Designing a nanobody against a bacterial glutaredoxin domain

The target is a bacterial glutaredoxin domain-containing protein, possibly just one domain of it. The site centres on an exposed loop and the helix that follows, with charged and polar side chains around a small hydrophobic patch.

Target sequence: MSNFKNIVLYRMVTPEKVCPYGLKAKALFEQKGWSFEDNHLKTRAETDAFKAKYNLQTTPLIFIDGKQIGGYSDLLEFLGEK

Starting nanobody: EVQLVESGGGLVQPGGSLRLSCAASGFTSSIDMMAWYRQAPGKGRELVAGILSSGYAEYADSVKGRFTISRDNAKNTLYLQMNSLRPEDTAVYYCAATLKTDGDYDDPPYYWGQGTLVTVSS

This is the structural model for those sequences.
Amino acid sequence: MSNFKNIVLYRMVTPEKVCPYGLKAKALFEQKGWSFEDNHLKTRAETDAFKAKYNLQTTPLIFIDGKQIGGYSDLLEFLGEK
Amino acid sequence: EVQLVESGGGLVQPGGSLRLSCAASGFTSSIDMMAWYRQAPGKGRELVAGILSSGYAEYADSVKGRFTISRDNAKNTLYLQMNSLRPEDTAVYYCAATLKTDGDYDDPPYYWGQGTLVTVSS
């Protein structure tokens, strides 16, 4: 695995729910010891608007070195992990 | 049917400790994430701490260093050790859980317990 310079995570964290897959992505980055920017989508409405902006079916959304990777399952595929 | 039952709430003086438990039963599939939420009088519900089945935990800033979340995957039981309690920790504490899904979803259904009251007062 290459050493990544810039990782950005967008994930839903609201008073009603925390996205389990967003938390799993955060956990993976911390397990790897990789620095990342952790951006919270704080309401369902904000999350839905974000999904529409990036044409996403779900969150989280992950960027690595400026490249849009996708969600948690896409991250695992990108890293060669199952 | 999925059921979550909290216990361990009560009245405690500031600086005291309590340990909350949540017994989960009736599952048709594996539990994914478990969490503690709380709702203080006149306030909205807020996340206190969440924990993945791996044991990875996340805490609200207001409780970091004072509260510890843990879970026993074999017993499907969630715990919250609350130390150095303050009057602002007074709330009904709710256990929550999500089940694993076949794919990534950011709006999975949450299951909730009935809550257990914690009162921190002199």

Numbering runs sequentially along each chain, without an antibody scheme. Nothing here is measured: the structures are predictions, and every outcome is computed from them. Each variant is built on, and compared with, the best design so far.

Q: Binder Met33 rests on target Val18, Pro20 and Leu23, while binder Tyr110 touches target Lys17 and hydrogen-bonds to the Val18 backbone. What do M33L and Y110N do?

A: Predicted affinity increases, and both changes are kept. Leu33 touches only Val18, while Asn110 still meets Lys17 and bonds to the target's Glu16 backbone. An amide may suit this loop, though either change could be responsible.

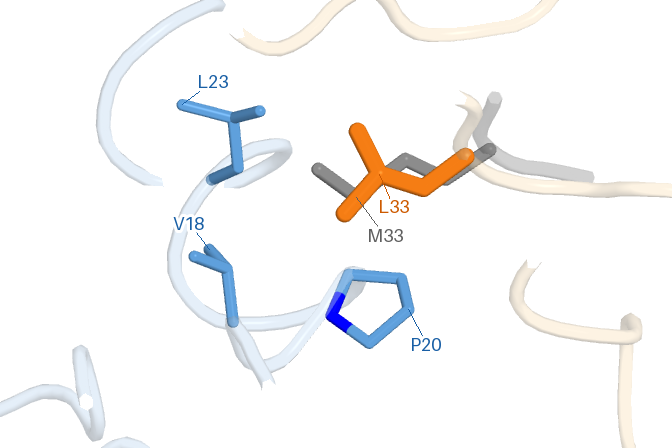
M33L, with the old side chain in gray, the new one in orange, and target Val18, Pro20 and Leu23 in blue. The close-ups each come from a single predicted structure, whose polar contacts are dashed; the discussion ignores those that don't recur across predictions.

Q: In the binder's CDR3 loop, Thr101 and Gly103 hydrogen-bond to target Tyr21, and Asp107 forms salt bridges with target Lys17 and Arg44. What about T101P, G103A and D107F?

A: Predicted affinity is lower. Pro101 leans on Tyr21, Ala103 has no lasting contact, and Phe107 lies against target Met12 and Arg44. Binder Asp104 also lets go of target Ser73. Nonpolar contact probably cannot repay the lost polar bonds.

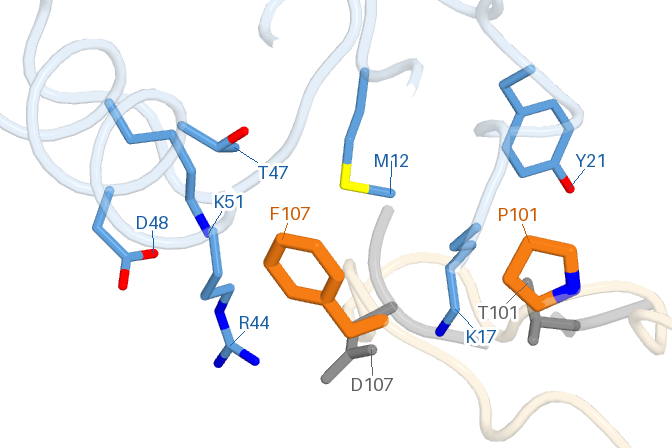
D107F and T101P, with target residues including Met12, Lys17, Tyr21 and Arg44.

Q: Along the target helix, binder Leu52 touches Pro20, Leu23 and Lys24, and binder Tyr56 covers Leu23, Lys26 and Ala27 and bonds to Glu30. Binder Thr101 bonds to target Tyr21. How do L52I, Y56D and T101I fare?

A: Predicted affinity decreases sharply. Ile52 loses Pro20, and Ile101 keeps only its backbone bond. Asp56 pairs with Lys26 but sits near the negative Glu30, so repulsion may contribute.

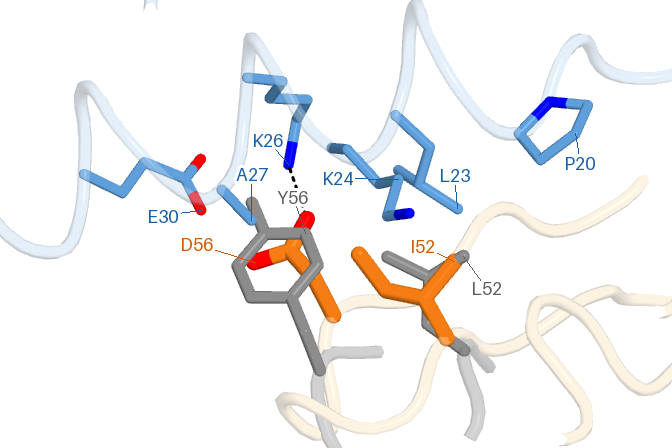
Y56D and L52I beside target Pro20, Leu23, Lys24, Lys26, Ala27 and Glu30.

Q: Binder Tyr56 lies on that helix, while binder Asp106 bridges to target Arg44 and Lys51 and bonds to Thr58 and Thr59. What follows from Y56W and D106G?

A: The variant has lower predicted affinity. Trp56 reaches target Gln31 but lacks the Glu30 hydrogen bond, and Gly106 retains just a backbone bond to Thr58. The missing salt bridges are a plausible cause.

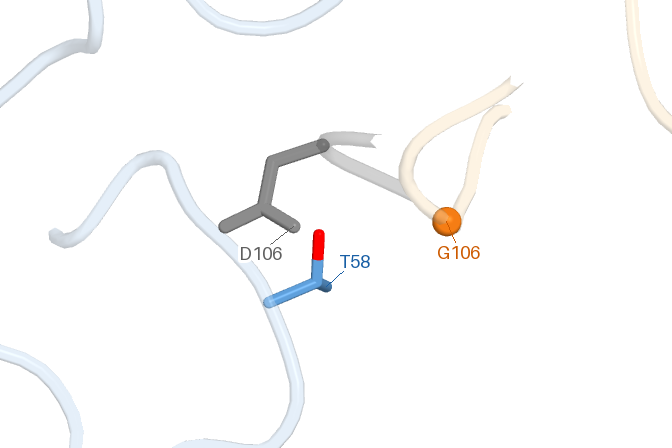
D106G near target Thr58, with the old binder overlaid on the new pose.

Q: Binder Asn110 bonds to the target's Glu16 backbone and touches Lys17. What does N110Q, one methylene longer, do?

A: Predicted affinity is higher, so Gln110 stays. Its contacts are the same, but binder Tyr37 now meets Glu16 and bonds to the backbone of target Lys17 and Val18. The extra reach may let the target loop settle against the nanobody framework.

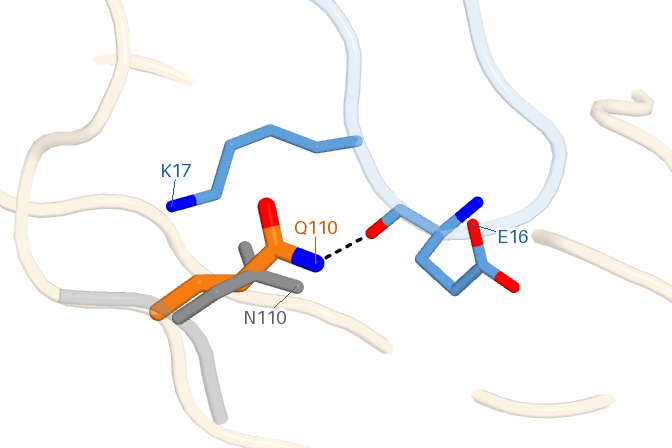
N110Q beside target Glu16 and Lys17.

Q: Binder Thr101 bonds to target Tyr21, and binder Asp104 to the backbone of target Tyr72 and Ser73 and to the Ser73 hydroxyl. What happens with T101Q and D104G?

A: Predicted affinity decreases. Gln101 keeps only the backbone bond, Gly104 grazes target Thr58, and binder Gly103 loses its Tyr21 bond. This stretch of CDR3 probably needs its side-chain anchors.

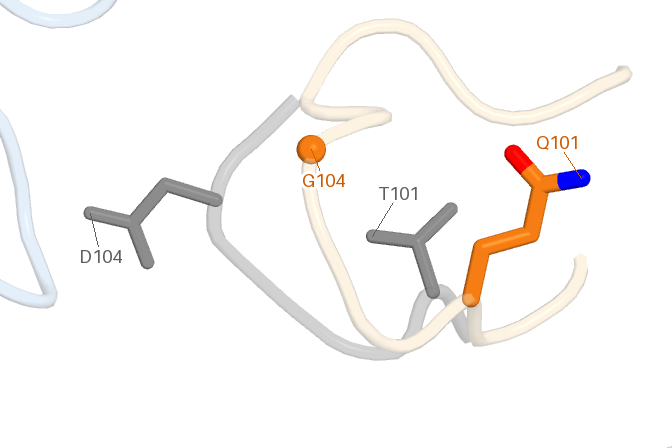
D104G and T101Q, with the old binder overlaid on the new pose and no target residue near enough to draw.

Q: Binder Pro109 has no consistent contact with the target. Does P109R matter?

A: It lowers predicted affinity. Arg109 finds no partner either, so the contacts do not explain the result.

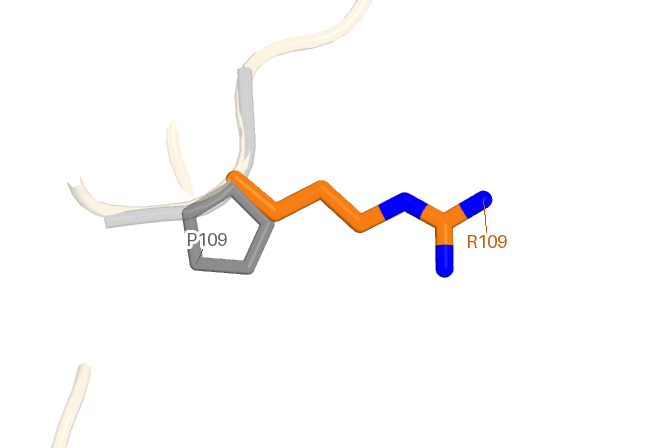
P109R, with no target residue close enough to show.

Q: Binder Asp104 holds target Tyr72 and Ser73, Tyr105 brushes target Cys19, Tyr21 and Thr58, and Asp107 pairs with target Lys17 and Arg44. What comes of D104S, Y105V and D107E?

A: Together they give lower predicted affinity. Ser104 disengages, Val105 skims Thr58, and Glu107 keeps the Arg44 salt bridge but only touches Lys17. Binder Asp106 also loses its Thr58 bond, suggesting a looser polar network overall.

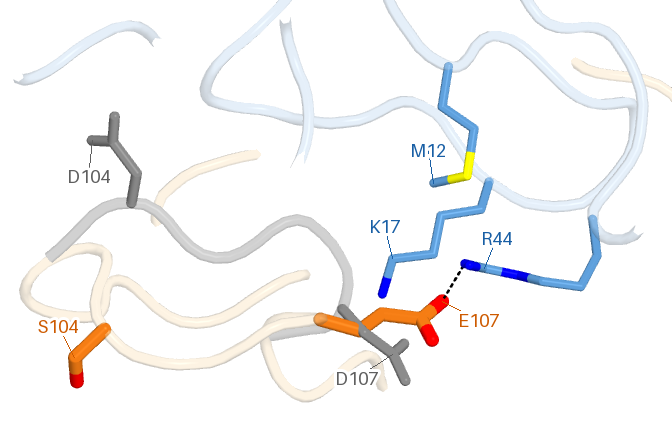
D104S and D107E with target Met12, Lys17 and Arg44, the old binder overlaid on the new pose.

Q: Binder Tyr56 bonds to target Glu30, Glu58 pairs with target Arg11 and Lys26, and Asp106 with target Arg44 and Lys51. How about Y56V, E58Q and D106H?

A: Predicted affinity is far lower. Val56 no longer reaches Glu30, Gln58 hydrogen-bonds to Arg11, and His106 rests on target Thr58. Removing acids from two positive patches likely accounts for much of the loss.

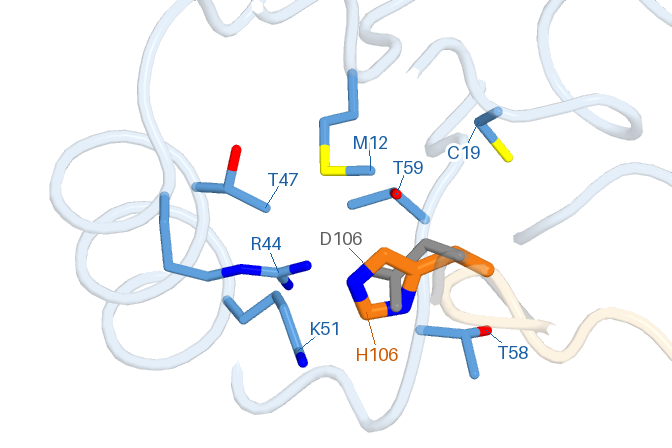
D106H among target residues including Arg44, Lys51, Thr58 and Thr59.

Q: The side chains of binder Tyr56, Thr101 and Asp104 bond to target Glu30, Tyr21 and Ser73, respectively. What is the effect of Y56F, T101G and D104N?

A: There is a large decrease in predicted affinity. Phe56 still covers the helix, Gly101 keeps a backbone bond, and Asn104 bonds to the target's Tyr72 and Ser73 backbone. Yet each position loses its hydrogen bond between side chains, and those losses may add up.

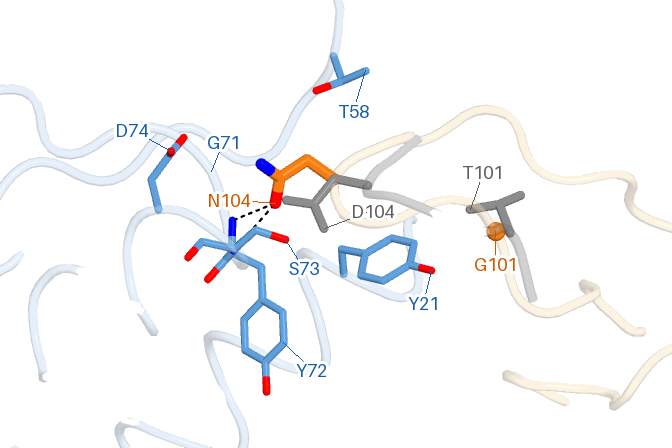
D104N and T101G with target residues including Tyr21, Thr58, Tyr72 and Ser73.

Q: Binder Gln110 touches target Lys17 and bonds to the Glu16 backbone. What does Q110F do?

A: Predicted affinity decreases steeply. Phe110 lies against target Lys17 and Val18 but cannot make the hydrogen bond, and binder Tyr37 loses part of its hold on the loop. The exposed backbone here seems to need a polar partner.

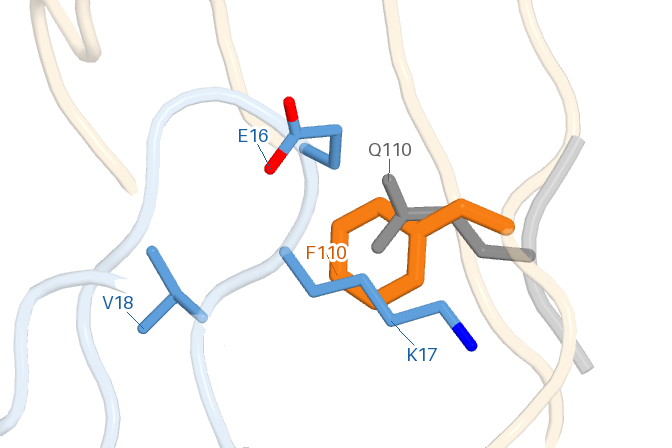
Q110F beside target Glu16, Lys17 and Val18.

Q: Binder Ser30 and Pro109 have no stable target contacts, and Tyr105 only brushes target Cys19, Tyr21 and Thr58. What about S30R, Y105S and P109R?

A: Predicted affinity increases, and all three changes carry forward. Neither arginine engages the target, while Ser105 adds faint contact with target Pro20 and Thr59. The contacts offer no clear explanation. Since P109R alone lowers predicted affinity, the gain probably comes from the other changes or the combination.

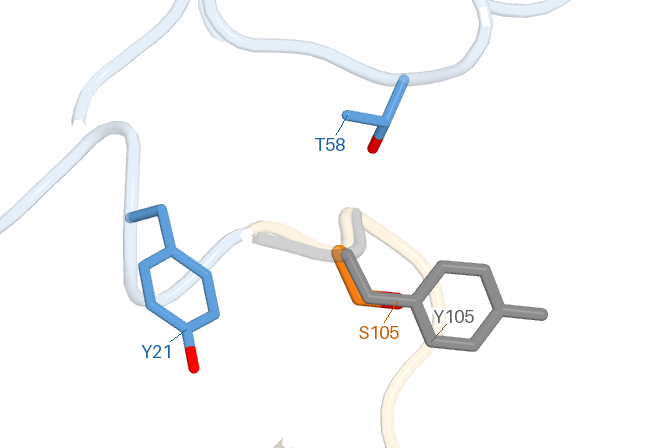
Y105S near target Tyr21 and Thr58.

Q: Binder Ser105 lightly touches target Cys19, Pro20, Tyr21, Thr58 and Thr59. How does S105D fare?

A: Predicted affinity is essentially unchanged, and Ser105 stays. Asp105 makes the same glancing contacts, while binder Asp104 sits less snugly on target Ser73. The added charge apparently finds no partner.

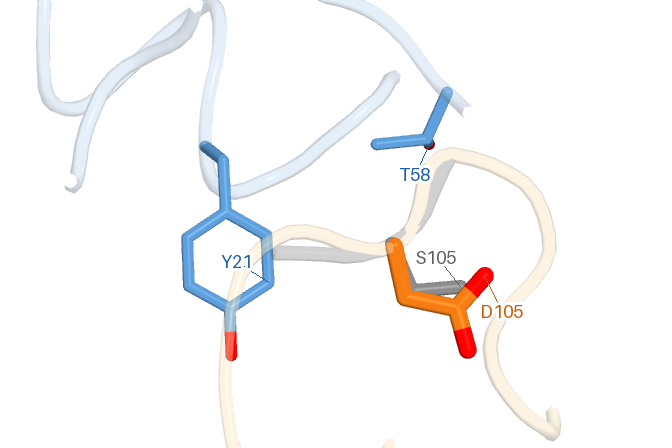
S105D near target Tyr21 and Thr58.

Q: Binder Tyr56 bonds to target Glu30, Asp104 to target Tyr72 and Ser73, and Asp107 pairs with target Lys17 and Arg44. What do Y56W, D104T and D107W bring?

A: Predicted affinity is much lower. Trp56 covers the helix without the Glu30 bond, Thr104 scarcely reaches target Thr58, and Trp107 lies on target Met12, Lys17 and Arg44. Bulk appears a poor substitute for these polar bonds.

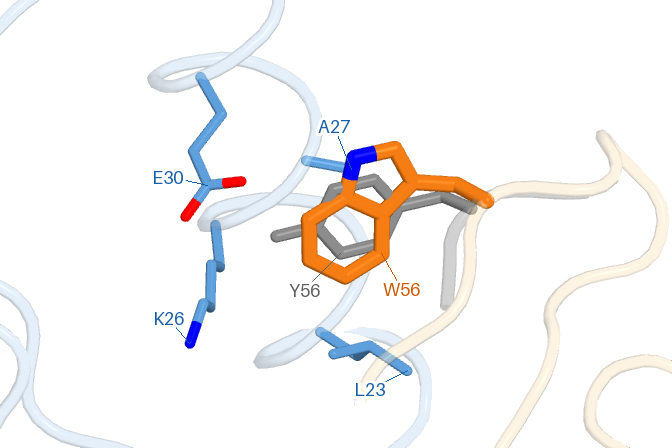
Y56W against target Leu23, Lys26, Ala27 and Glu30.

Q: Binder Asp106 forms salt bridges with target Arg44 and Lys51 and hydrogen bonds with Thr58 and Thr59. What does D106H do alone?

A: This change greatly decreases predicted affinity. His106 touches target Met12, Cys19, Lys51 and both threonines, but of the polar bonds only the backbone one to Thr58 survives. Filling the space seems insufficient without the carboxylate.

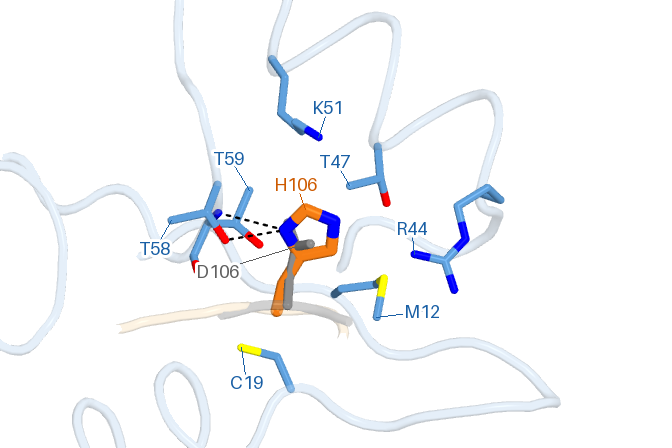
D106H with target residues including Met12, Cys19, Arg44, Lys51 and Thr59.

Q: With binder Asp106 tied to those same basic residues and threonines on the target, what happens with D106Y?

A: Predicted affinity is again far lower. Tyr106 touches only target Pro20, binder Asp104 loses its bonds to the target backbone, and binder Asp107 its bridge to target Lys17. The large neutral ring probably unsettles its neighbours too.

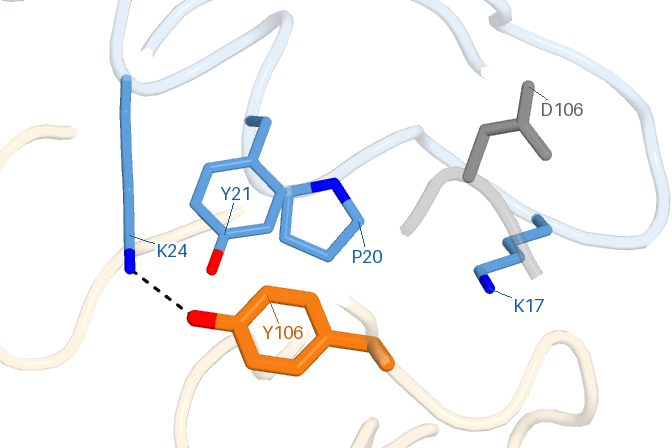
D106Y with target Lys17, Pro20, Tyr21 and Lys24, the old binder overlaid on the new pose.

The best design overall carries S30R, M33L, Y105S, P109R and Y110Q. Its predicted affinity is far higher than that of the starting nanobody, and its interface is modelled with confidence.

Final sequence: EVQLVESGGGLVQPGGSLRLSCAASGFTSRIDLMAWYRQAPGKGRELVAGILSSGYAEYADSVKGRFTISRDNAKNTLYLQMNSLRPEDTAVYYCAATLKTDGDSDDPRQYWGQGTLVTVSS

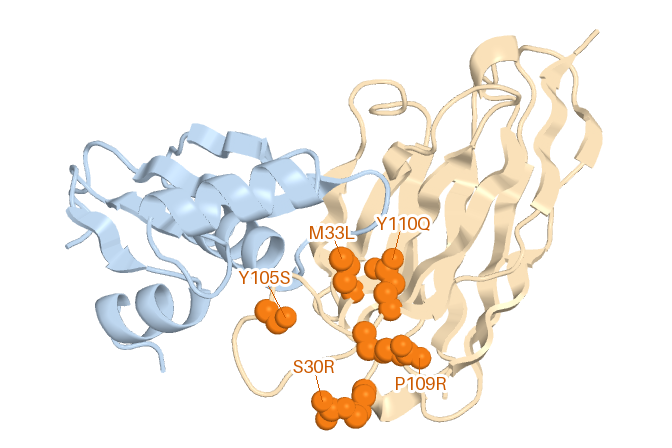
The final complex, with the target in pale blue, the binder in pale orange, and side chains that differ from the start as orange spheres.

For this target, the predictions favor a CDR3 with well-placed acids. The clearest case is binder Asp106, whose small, negative side chain joins target Arg44, Lys51 and Thr59. Binder position 110 favors a hydrogen-bond donor for the target's loop backbone, with glutamine ahead of asparagine and far ahead of phenylalanine.

On the evidence of combined changes only, the predictions also favor keeping binder Asp104 against target Tyr72 and Ser73, Asp107 between target Lys17 and Arg44, and Thr101 and Gly103 beside target Tyr21. In the binder's CDR2, they favor Tyr56, with its ring on the helix and its hydroxyl at target Glu30, and Glu58 near target Arg11 and Lys26. Binder position 105 accepts serine or aspartate about equally. The changes to avoid are those that give up a salt bridge or hydrogen bond at these anchors, whether for a smaller side chain or a bulky hydrophobic one.